# Changes to a minibinder against a DUF4125 family protein

The target was a DUF4125 family protein from Actinomycetaceae.

Target sequence: MEKLDPDLLEQVIDIEWDMFSTAPNEGGPADCQSQRGTFEIMRKAQAATWNNAVLESYLQDLRDAQAMGRNLMTEKYGRMEQVTFPEEYAKIAHLLPPVSEEVQSLVHELAALHLVWDREAAEKYPLLRGRGRPLTGRQGDPETSAQTYLEGEYSTFSARTLRLLVKREQDAFDSGENLVIEQLDATVRAYGWASIDAAEAHLRGKRKAPRG

Starting binder: ETLAEYYASSSAEYDDDDSEELADLTSEERREVYRRRRGGGRRRRIVSFDIDDYAFALGLANAARE

Co-folded model of the target and the binder:
Amino acid sequence: MEKLDPDLLEQVIDIEWDMFSTAPNEGGPADCQSQRGTFEIMRKAQAATWNNAVLESYLQDLRDAQAMGRNLMTEKYGRMEQVTFPEEYAKIAHLLPPVSEEVQSLVHELAALHLVWDREAAEKYPLLRGRGRPLTGRQGDPETSAQTYLEGEYSTFSARTLRLLVKREQDAFDSGENLVIEQLDATVRAYGWASIDAAEAHLRGKRKAPRG
Amino acid sequence: ETLAEYYASSSAEYDDDDSEELADLTSEERREVYRRRRGGGRRRRIVSFDIDDYAFALGLANAARE
Repeated sequence: MEKLDPDLLEQVIDIEWDMFSTAPNEGGPADCQSQRGTFEIMRKAQAATWNNAVLESYLQDLRDAQAMGRNLMTEKYGRMEQVTFPEEYAKIAHLLPPVSEEVQSLVHELAALHLVWDREAAEKYPLLRGRGRPLTGRQGDPETSAQTYLEGEYSTFSARTLRLLVKREQDAFDSGENLVIEQLDATVRAYGWASIDAAEAHLRGKRKAPRG
Repeated sequence: ETLAEYYASSSAEYDDDDSEELADLTSEERREVYRRRRGGGRRRRIVSFDIDDYAFALGLANAARE
């Protein structure tokens, strides 16, 4: 895996945090909007599956959004509502930038790769993965699936960034890597686990099946 | 009107986002909690799409201290 430039990563996380921590909510701030340490771990685990070309291109997407006064975190949440709260989405769809046919196609390609990887993760690490988002969800289900989250988030990326990400993820798929498992492994290690296997084994030890 | 202004201007009632309550729950258990809260007439905050990640993370941190 390519070693990420720590200065690029720091700049990306700083901008994302600013967008996330200031994203408005009906009813005021949520607890998670004040917990930068958790935010950094989760975003760094995702970015660790990228390469420097993707990271640099995404940094430019974030800076372009800032220059236009856009908040990509608010936008991705609005896009996720298309699945989870379609009647609410209908009220805000006109406020979102249009999604080009190219972006839509690239996002669907990435979603397909991630679903394959996520099914493998659920099979190999069912207790750990079972604490995460459901893999997919039905239209109108308010529980955000991994598929819904990914599609909403990647729809905020530029086509330039998505082309680079498709290249990175297709190469990983062709080489036999599973980037969903790698991201999960990075997450558990950041919380002090020796490995994803150690975290899964601990969760298994908390369950007791009767003999018989 | 911007997207940010839209979300900032709403007066709807909201569920608490108690991440500690959710931390040791499976996805199915969290879904049931959300369903019960919504049935009470309250909406989830829009950033709640990331609350599940933070509940998951808090659960990992708690378990690592065991």

All structures and outcomes here were predicted by computer, not measured in an assay.

## Tyr6Phe/Val47Thr/Phe49His/Ala64Lys

In the starting binder, Tyr6 touched target Ile92, Val47 met target Asn25, Gln33 and Tyr77, Phe49 lay against the target's Tyr77–Thr84 stretch, and Ala64 touched target Trp193. Against that design, this mutant likely won on binding by a wide margin, and it became the working design.

Thr47 offered target Asn25 a side-chain hydrogen bond, while His49 kept most of the old ring's contacts. Phe6 added target Lys91, and Lys64 added target Gly192. Threonine, shaped like valine but carrying a hydroxyl, plausibly suited its partly polar site, though no change was tested alone.

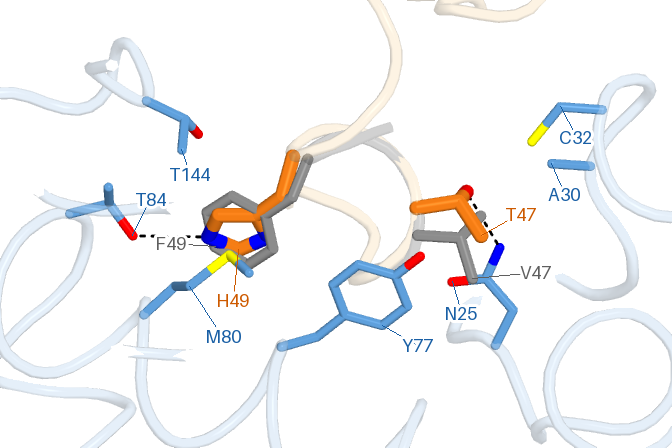
Phe49His and Val47Thr, with old side chains gray, new ones orange, and target residues including Asn25, Tyr77 and Met80 blue. Each close-up shows one of several predicted models, with close polar atoms joined by dashes; only those that persist from model to model count as bonds in the text.

## Leu3Asn/Asp53Ala

Binder Leu3 nestled among target Thr74, Glu75, Ile92 and Leu95, and binder Asp53 formed a salt bridge with target Arg133. Adding these changes was predicted to make binding far weaker.

The binder could no longer be placed reliably. Removing a hydrophobic anchor, a charge pair or both may have been responsible.

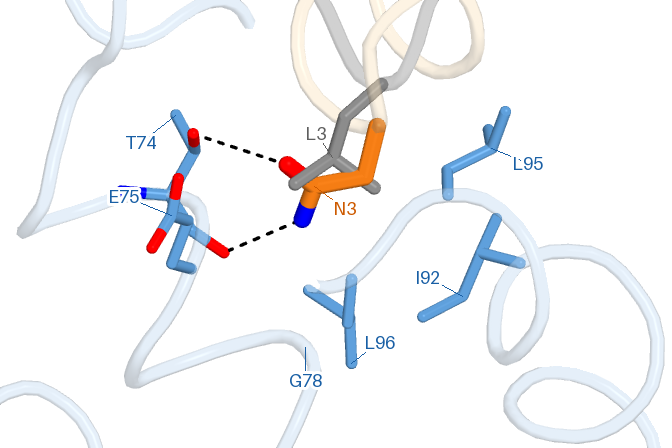
Leu3Asn beside target Thr74, Glu75, Ile92 and Leu95.

## Arg31Asp/Arg45Phe/Ala57Gln

Binder Arg31 paired with target Glu143, Arg45 hydrogen-bonded to the target backbone at Glu26, Gly28 and Pro29, and Ala57 rested on target Tyr191. Against the target, these changes made for a much worse predicted binder.

No dependable complex emerged. Aspartate could repel the glutamate, phenylalanine cannot supply arginine's hydrogen bonds, and glutamine might crowd the tyrosine.

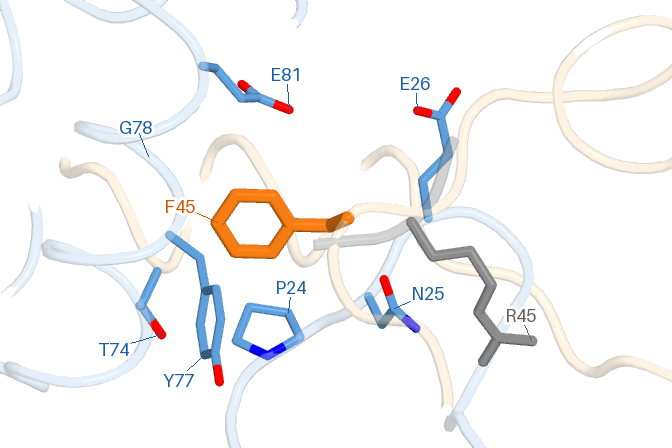
Arg45Phe with target Pro24, Asn25, Glu26 and Tyr77.

## Arg31Gln/Asp50Ser

Binder Asp50 hydrogen-bonded to target Tyr77 and Tyr149 and paired with target Arg133, while binder Arg31 paired with target Glu143. This mutant's predicted affinity was lower than the working design's.

Gln31 still reached target Glu143 through a hydrogen bond. Ser50 kept the bond to target Tyr77 but lost Tyr149 and Arg133, suggesting that a short, neutral side chain could not replace the carboxylate.

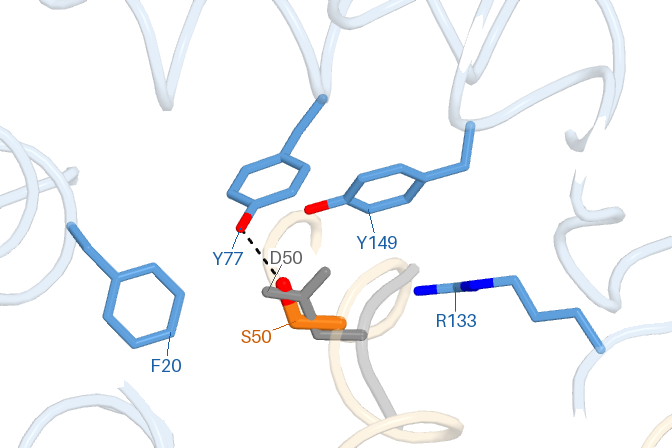
Asp50Ser among target Phe20, Tyr77, Arg133 and Tyr149.

## Phe6Tyr/Ala57Trp/Lys64Phe

On the binder, Phe6 touched target Lys91 and Ile92, Ala57 faced target Tyr191, and Lys64 lay along target Gly192 and Trp193. Against the working design, this mutant likely lost heavily on binding.

Its placement was too uncertain for contacts to be read. Tryptophan may have been too bulky at position 57, as suspected for glutamine, although both came with other changes.

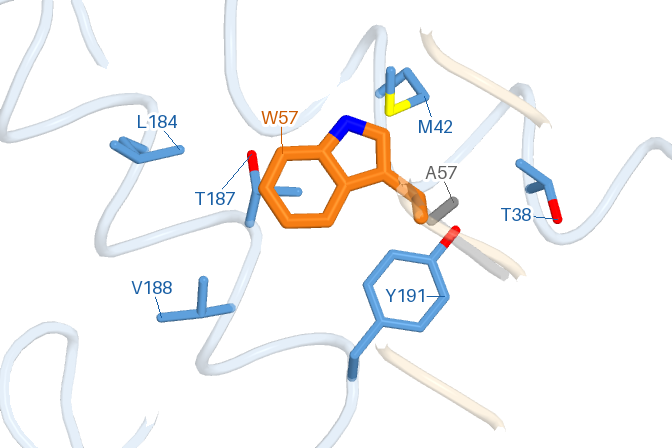
Ala57Trp with target Met42, Leu184, Val188 and Tyr191.

## Tyr7Leu/Ile46Phe/Asp50Asn/Lys64Arg

Binder Tyr7 hydrogen-bonded to target Glu81, Ile46 touched target Asn25 and Tyr77, Asp50 linked target Tyr77, Arg133 and Tyr149, and Lys64 met target Trp193. Adding these changes was expected to weaken binding.

Phe46 and Arg64 found additional contacts, but Leu7 retained only target Pro24, and Asn50 only target Tyr77. Asparagine is about the size of aspartate, so this result, alongside the serine mutant, hinted that position 50 needed the charge.

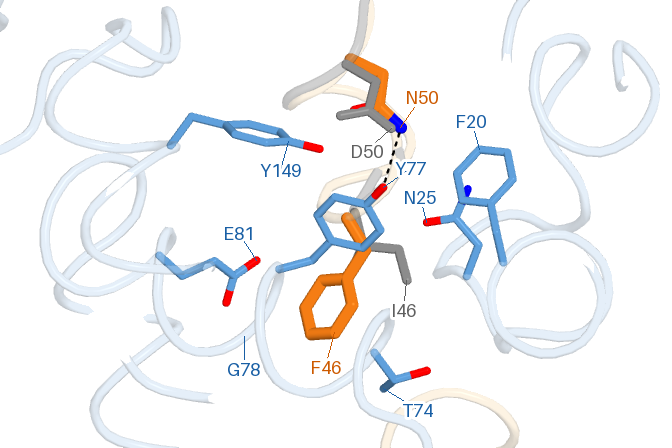
Ile46Phe and Asp50Asn near target Asn25, Tyr77, Glu81 and Tyr149.

## Leu25Met/Ile46Pro

Binder Leu25 grazed target Arg131. Binder Ile46, at the start of the fourth helix, touched target Tyr77 and bonded through its backbone to target Asn25. These changes made for a better predicted binder, which became the working design.

Met25 remained peripheral. Pro46 stayed against target Asn25 and Tyr77, and the backbone bond passed to binder Thr47. Proline often fits well at the start of a helix and may have steadied this one, though its effect was not isolated.

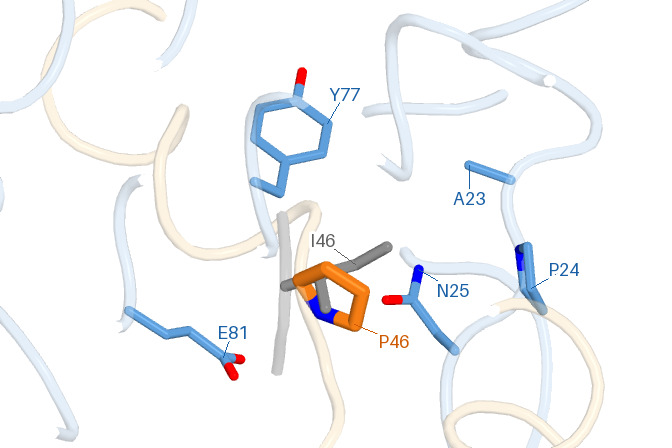
Ile46Pro beside target Pro24, Asn25 and Tyr77.

## Ala4Phe/Asp16His/Arg30His

Binder Ala4 brushed target Pro24, Asp16 sat near the similarly charged target Asp31, and Arg30 hydrogen-bonded to the backbone of target Arg131. Compared with the working design, the mutant's computed affinity was far lower.

Phe4 settled against target Pro24, His16 had no lasting partner, and His30 lost the backbone bond. Histidine probably lacked arginine's reach, and any relief of repulsion at position 16 did not rescue the mutant.

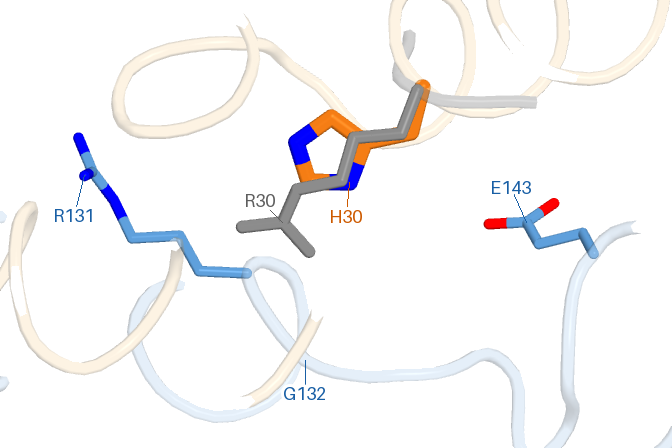
Arg30His with target Arg131, Gly132 and Glu143.

## Phe6Leu/Arg38Lys

Binder Phe6 covered target Lys91 and Ile92, while binder Arg38 touched target Pro142 and bonded to the backbone of target Gly140. Against the working design, this pair likely lost on binding.

Lys38 kept those partners and added target Thr84 and Phe85, whereas Leu6 no longer reached target Lys91. The missing aromatic surface was a plausible cause, but the lysine could not be ruled out.

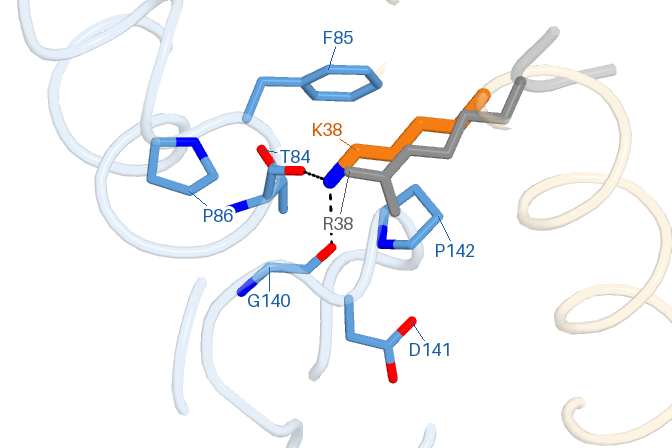
Arg38Lys near target Thr84, Phe85, Gly140 and Pro142.

## Tyr34Ile/Thr47Asn/Ala61Arg

Binder Tyr34 leaned on target Glu143, Thr47 fitted among target Phe20, Asn25, Gln33 and Tyr77, and Ala61 touched target Tyr191. Adding these changes was predicted to make binding weaker.

Ile34 lost steady contact, while Arg61 stayed on target Tyr191. Asn47 still hydrogen-bonded to target Asn25 but left Phe20 and Gln33, suggesting that polarity without threonine's branched shape was not enough.

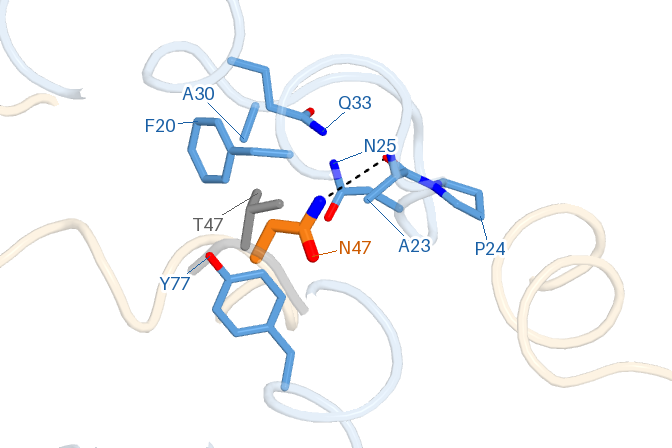
Thr47Asn among target Phe20, Asn25, Gln33 and Tyr77.

## Ser10His/Thr47Met/Leu60Val

Binder Ser10 skimmed target Glu26, Thr47 hydrogen-bonded to target Asn25, and Leu60 rested against target Val188 and Tyr191. In the prediction, these changes made for a far worse binder.

His10 made fuller contact with target Glu26, and Val60 kept leucine's partners. Met47 occupied threonine's site without its side-chain hydrogen bond. That loss may have contributed, but the contacts did not explain so large a drop.

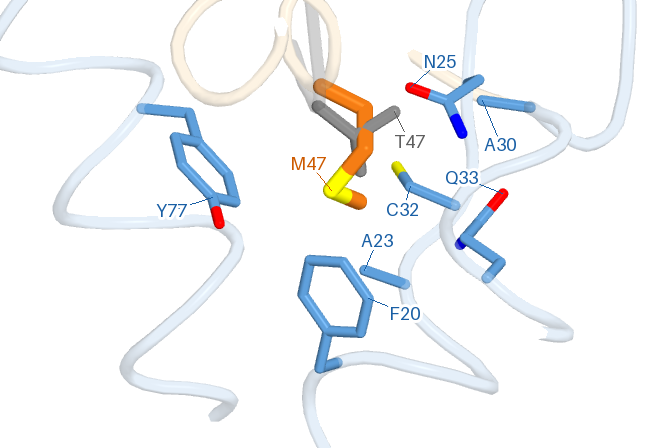
Thr47Met with target Phe20, Ala23, Asn25 and Tyr77.

## Arg37Ala/Thr47Val

Binder Arg37 had no stable partner on the target, and the hydroxyl of binder Thr47 bonded to target Asn25. The mutant's modelled affinity was lower than that of the working design.

Ala37 also made no lasting contact. Val47 kept threonine's neighbours and backbone bond but lacked the hydroxyl. This pointed to the value of the side-chain hydrogen bond, although removing a positive charge at position 37 could also have mattered.

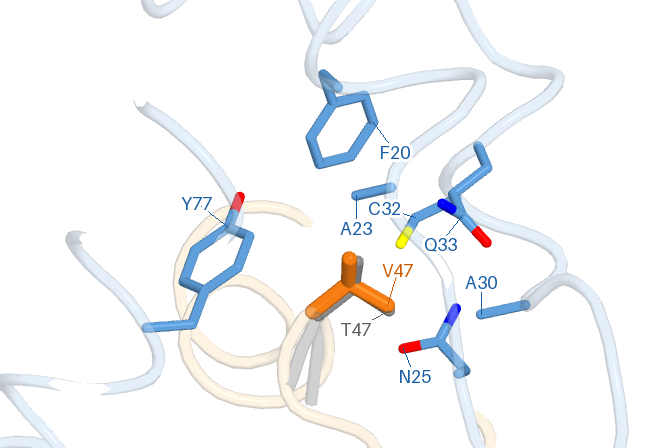
Thr47Val beside target Phe20, Asn25, Gln33 and Tyr77.

## Ser19Ile/Tyr54Phe

Binder Ser19 made no consistent contact, while binder Tyr54 sat among target Phe20, Cys32, Gln35 and Thr38. Against the working design, this mutant likely won on binding, and both changes were carried forward.

Phe54 additionally reached target Phe39 and Met42, and Ile19 lightly touched target Cys32 and Gln35. Binder Asp50 also regained a salt bridge to target Arg133 that came and went between designs. Shedding the hydroxyl probably let the ring settle into a largely nonpolar pocket, though Ile19 may have helped.

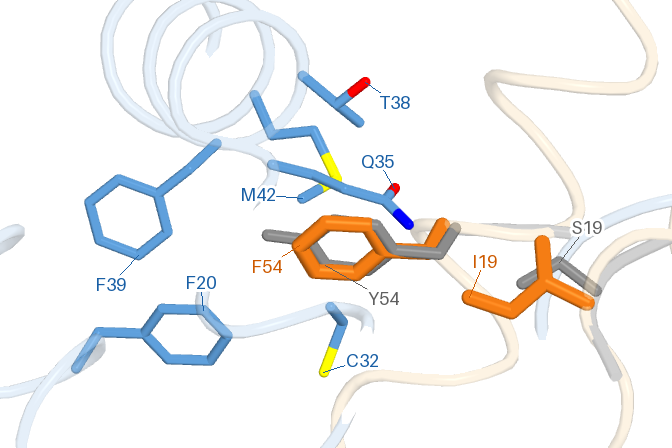
Tyr54Phe and Ser19Ile with target Phe20, Cys32, Gln35, Phe39 and Met42.

## Leu3Val/Ile19Gly/Ala23Ser/Thr47Ile

Binder Leu3 contacted target Thr74, Glu75, Ile92 and Leu95, and Thr47 bonded to target Asn25. Binder Ile19 grazed target Cys32 and Gln35, and binder Ala23 grazed target Arg131. Adding these changes was expected to make binding much weaker.

Val3 reached only target Leu95 and Leu96, and Ile47 lost its hydrogen bonding to target Asn25. Gly19 fell out of contact, while Ser23 stayed marginal. The losses at positions 3 and 47 were likely causes, and glycine may also have loosened the second helix.

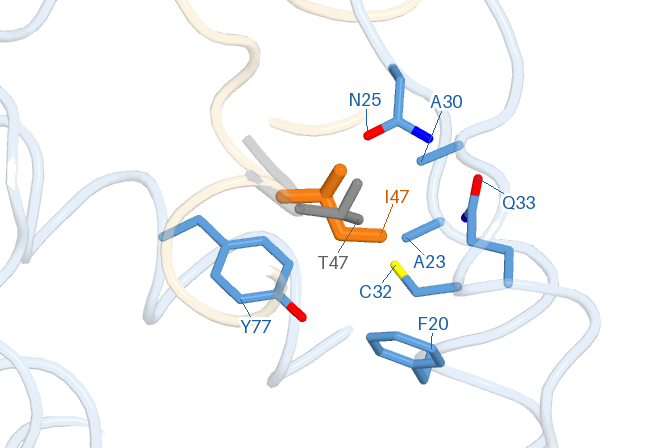
Thr47Ile among target Phe20, Asn25, Gln33 and Tyr77.

## Phe6Tyr/Arg30His

Binder Phe6 lay on target Lys91 and Ile92, and binder Arg30 bonded to the backbone of target Arg131. Against the target, this pair made for a worse predicted binder.

Tyr6 kept the ring contacts and added a hydrogen bond to target Glu88, but His30 again lost the backbone bond. That loss seemed the simpler explanation, although a cost from the tyrosine remained possible.

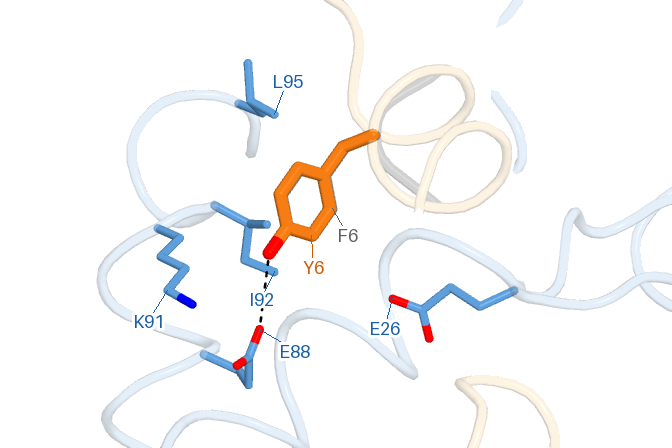
Phe6Tyr near target Glu88, Lys91 and Ile92.

## Glu13Asp/Gly40Gln/Ser48Asp

None of binder Glu13, Gly40 or Ser48 touched the target consistently. The mutant's predicted affinity was higher, and it became the working design.

The new residues had no steady partners either, so direct contacts did not explain the gain. Elsewhere, binder Tyr34 and Arg35 met target Pro142, and binder Arg38 met target Phe85. Replacing a flexible glycine may have firmed up the third helix, which carried those residues.

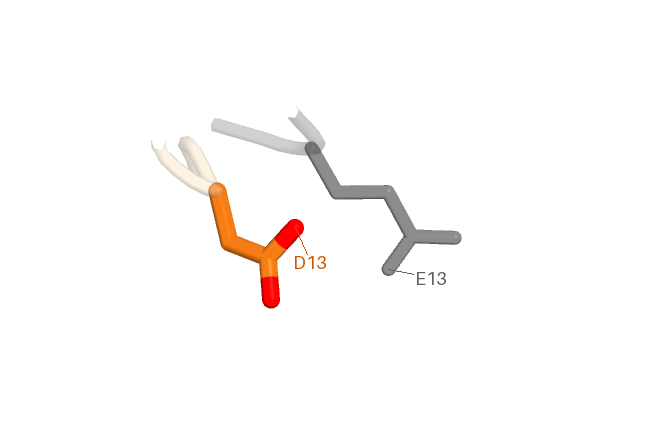
Glu13Asp, with no target residue near enough to be drawn.

## Thr2Asp/Leu3Arg/Phe6His/Phe56Thr

Binder Leu3 and Phe6 covered the patch around target Ile92, with binder Thr2 at its edge by target Leu95. Binder Phe56 lay against target Leu128, Arg131 and Leu184. Against the working design, this mutant likely lost on binding by a wide margin.

The binder shifted, positions 2, 3 and 6 lost steady contact, and Thr56 made only a hydrogen bond to the backbone of target Arg131. Polar side chains were probably poor substitutes on both hydrophobic patches.

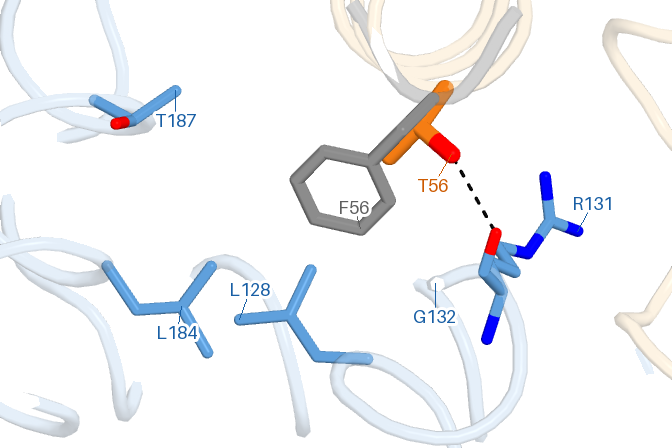
Phe56Thr with target Leu128, Arg131 and Leu184.

## Glu1Met/Ala55Ile/Leu58Arg

Binder Glu1 brushed target Leu95, while binder Ala55 and Leu58 had no regular target partners. Compared with the working design, this mutant's computed affinity was lower.

Met1 remained marginal, Ile55 found no partner, and Arg58 just reached target Gln35. The salt bridge from binder Arg43 to target Glu26 disappeared, but contacts at the changed positions offered no clear explanation.

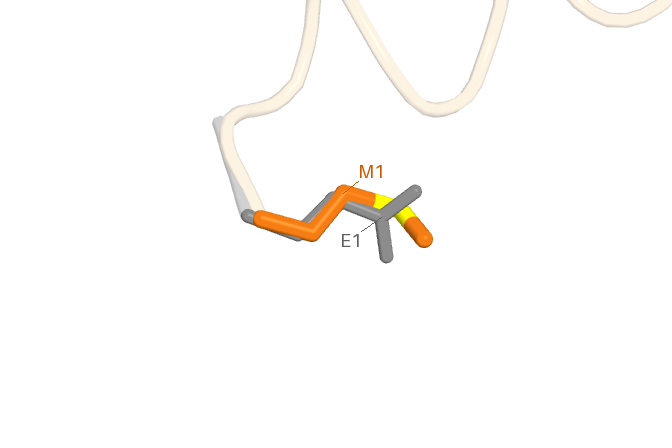
Glu1Met, with no target residue close enough to appear.

## The resulting design and the target's preferences

The best design overall was the Glu13Asp/Gly40Gln/Ser48Asp mutant, which also carried Tyr6Phe/Val47Thr/Phe49His/Ala64Lys, Leu25Met/Ile46Pro and Ser19Ile/Tyr54Phe. It was predicted to bind far better than the starting binder, with a confidently modelled interface.

Final binder: ETLAEFYASSSADYDDDDIEELADMTSEERREVYRRRRGQGRRRRPTDHDIDDFAFALGLANAKRE

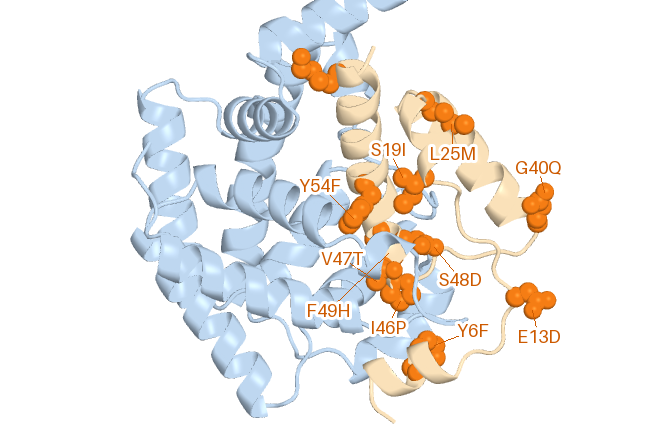
The whole final complex, with the target pale blue, the binder pale orange, and side chains that differ from the start as orange spheres.

Because changes came in groups, the preferences at single positions remained inferences. The binder's fourth helix carried much of the interface. At its start, the predictions favored Pro46 and a small, branched, hydroxyl-bearing Thr47 against target Asn25, followed by His49 near target Met80. They favored carboxylates at binder positions 50 and 53 facing target Arg133, with Asp50 also bonding to target Tyr77 and Tyr149. Farther along they favored nonpolar side chains: Phe54 by target Phe20 and Phe39, Phe56 by target Leu128 and Leu184, and a small Ala57 with Leu60 by target Tyr191.

Outside that helix, the predictions favored binder Leu3 and Phe6 on the patch around target Ile92, Tyr7 bonding to target Glu81, and long arginines at positions 30 and 45 reaching the target backbone. They disfavored designs with polar residues at binder positions 3 or 56, a neutral residue at 50, histidine at 30, bulk at 57, or any tested replacement for Thr47.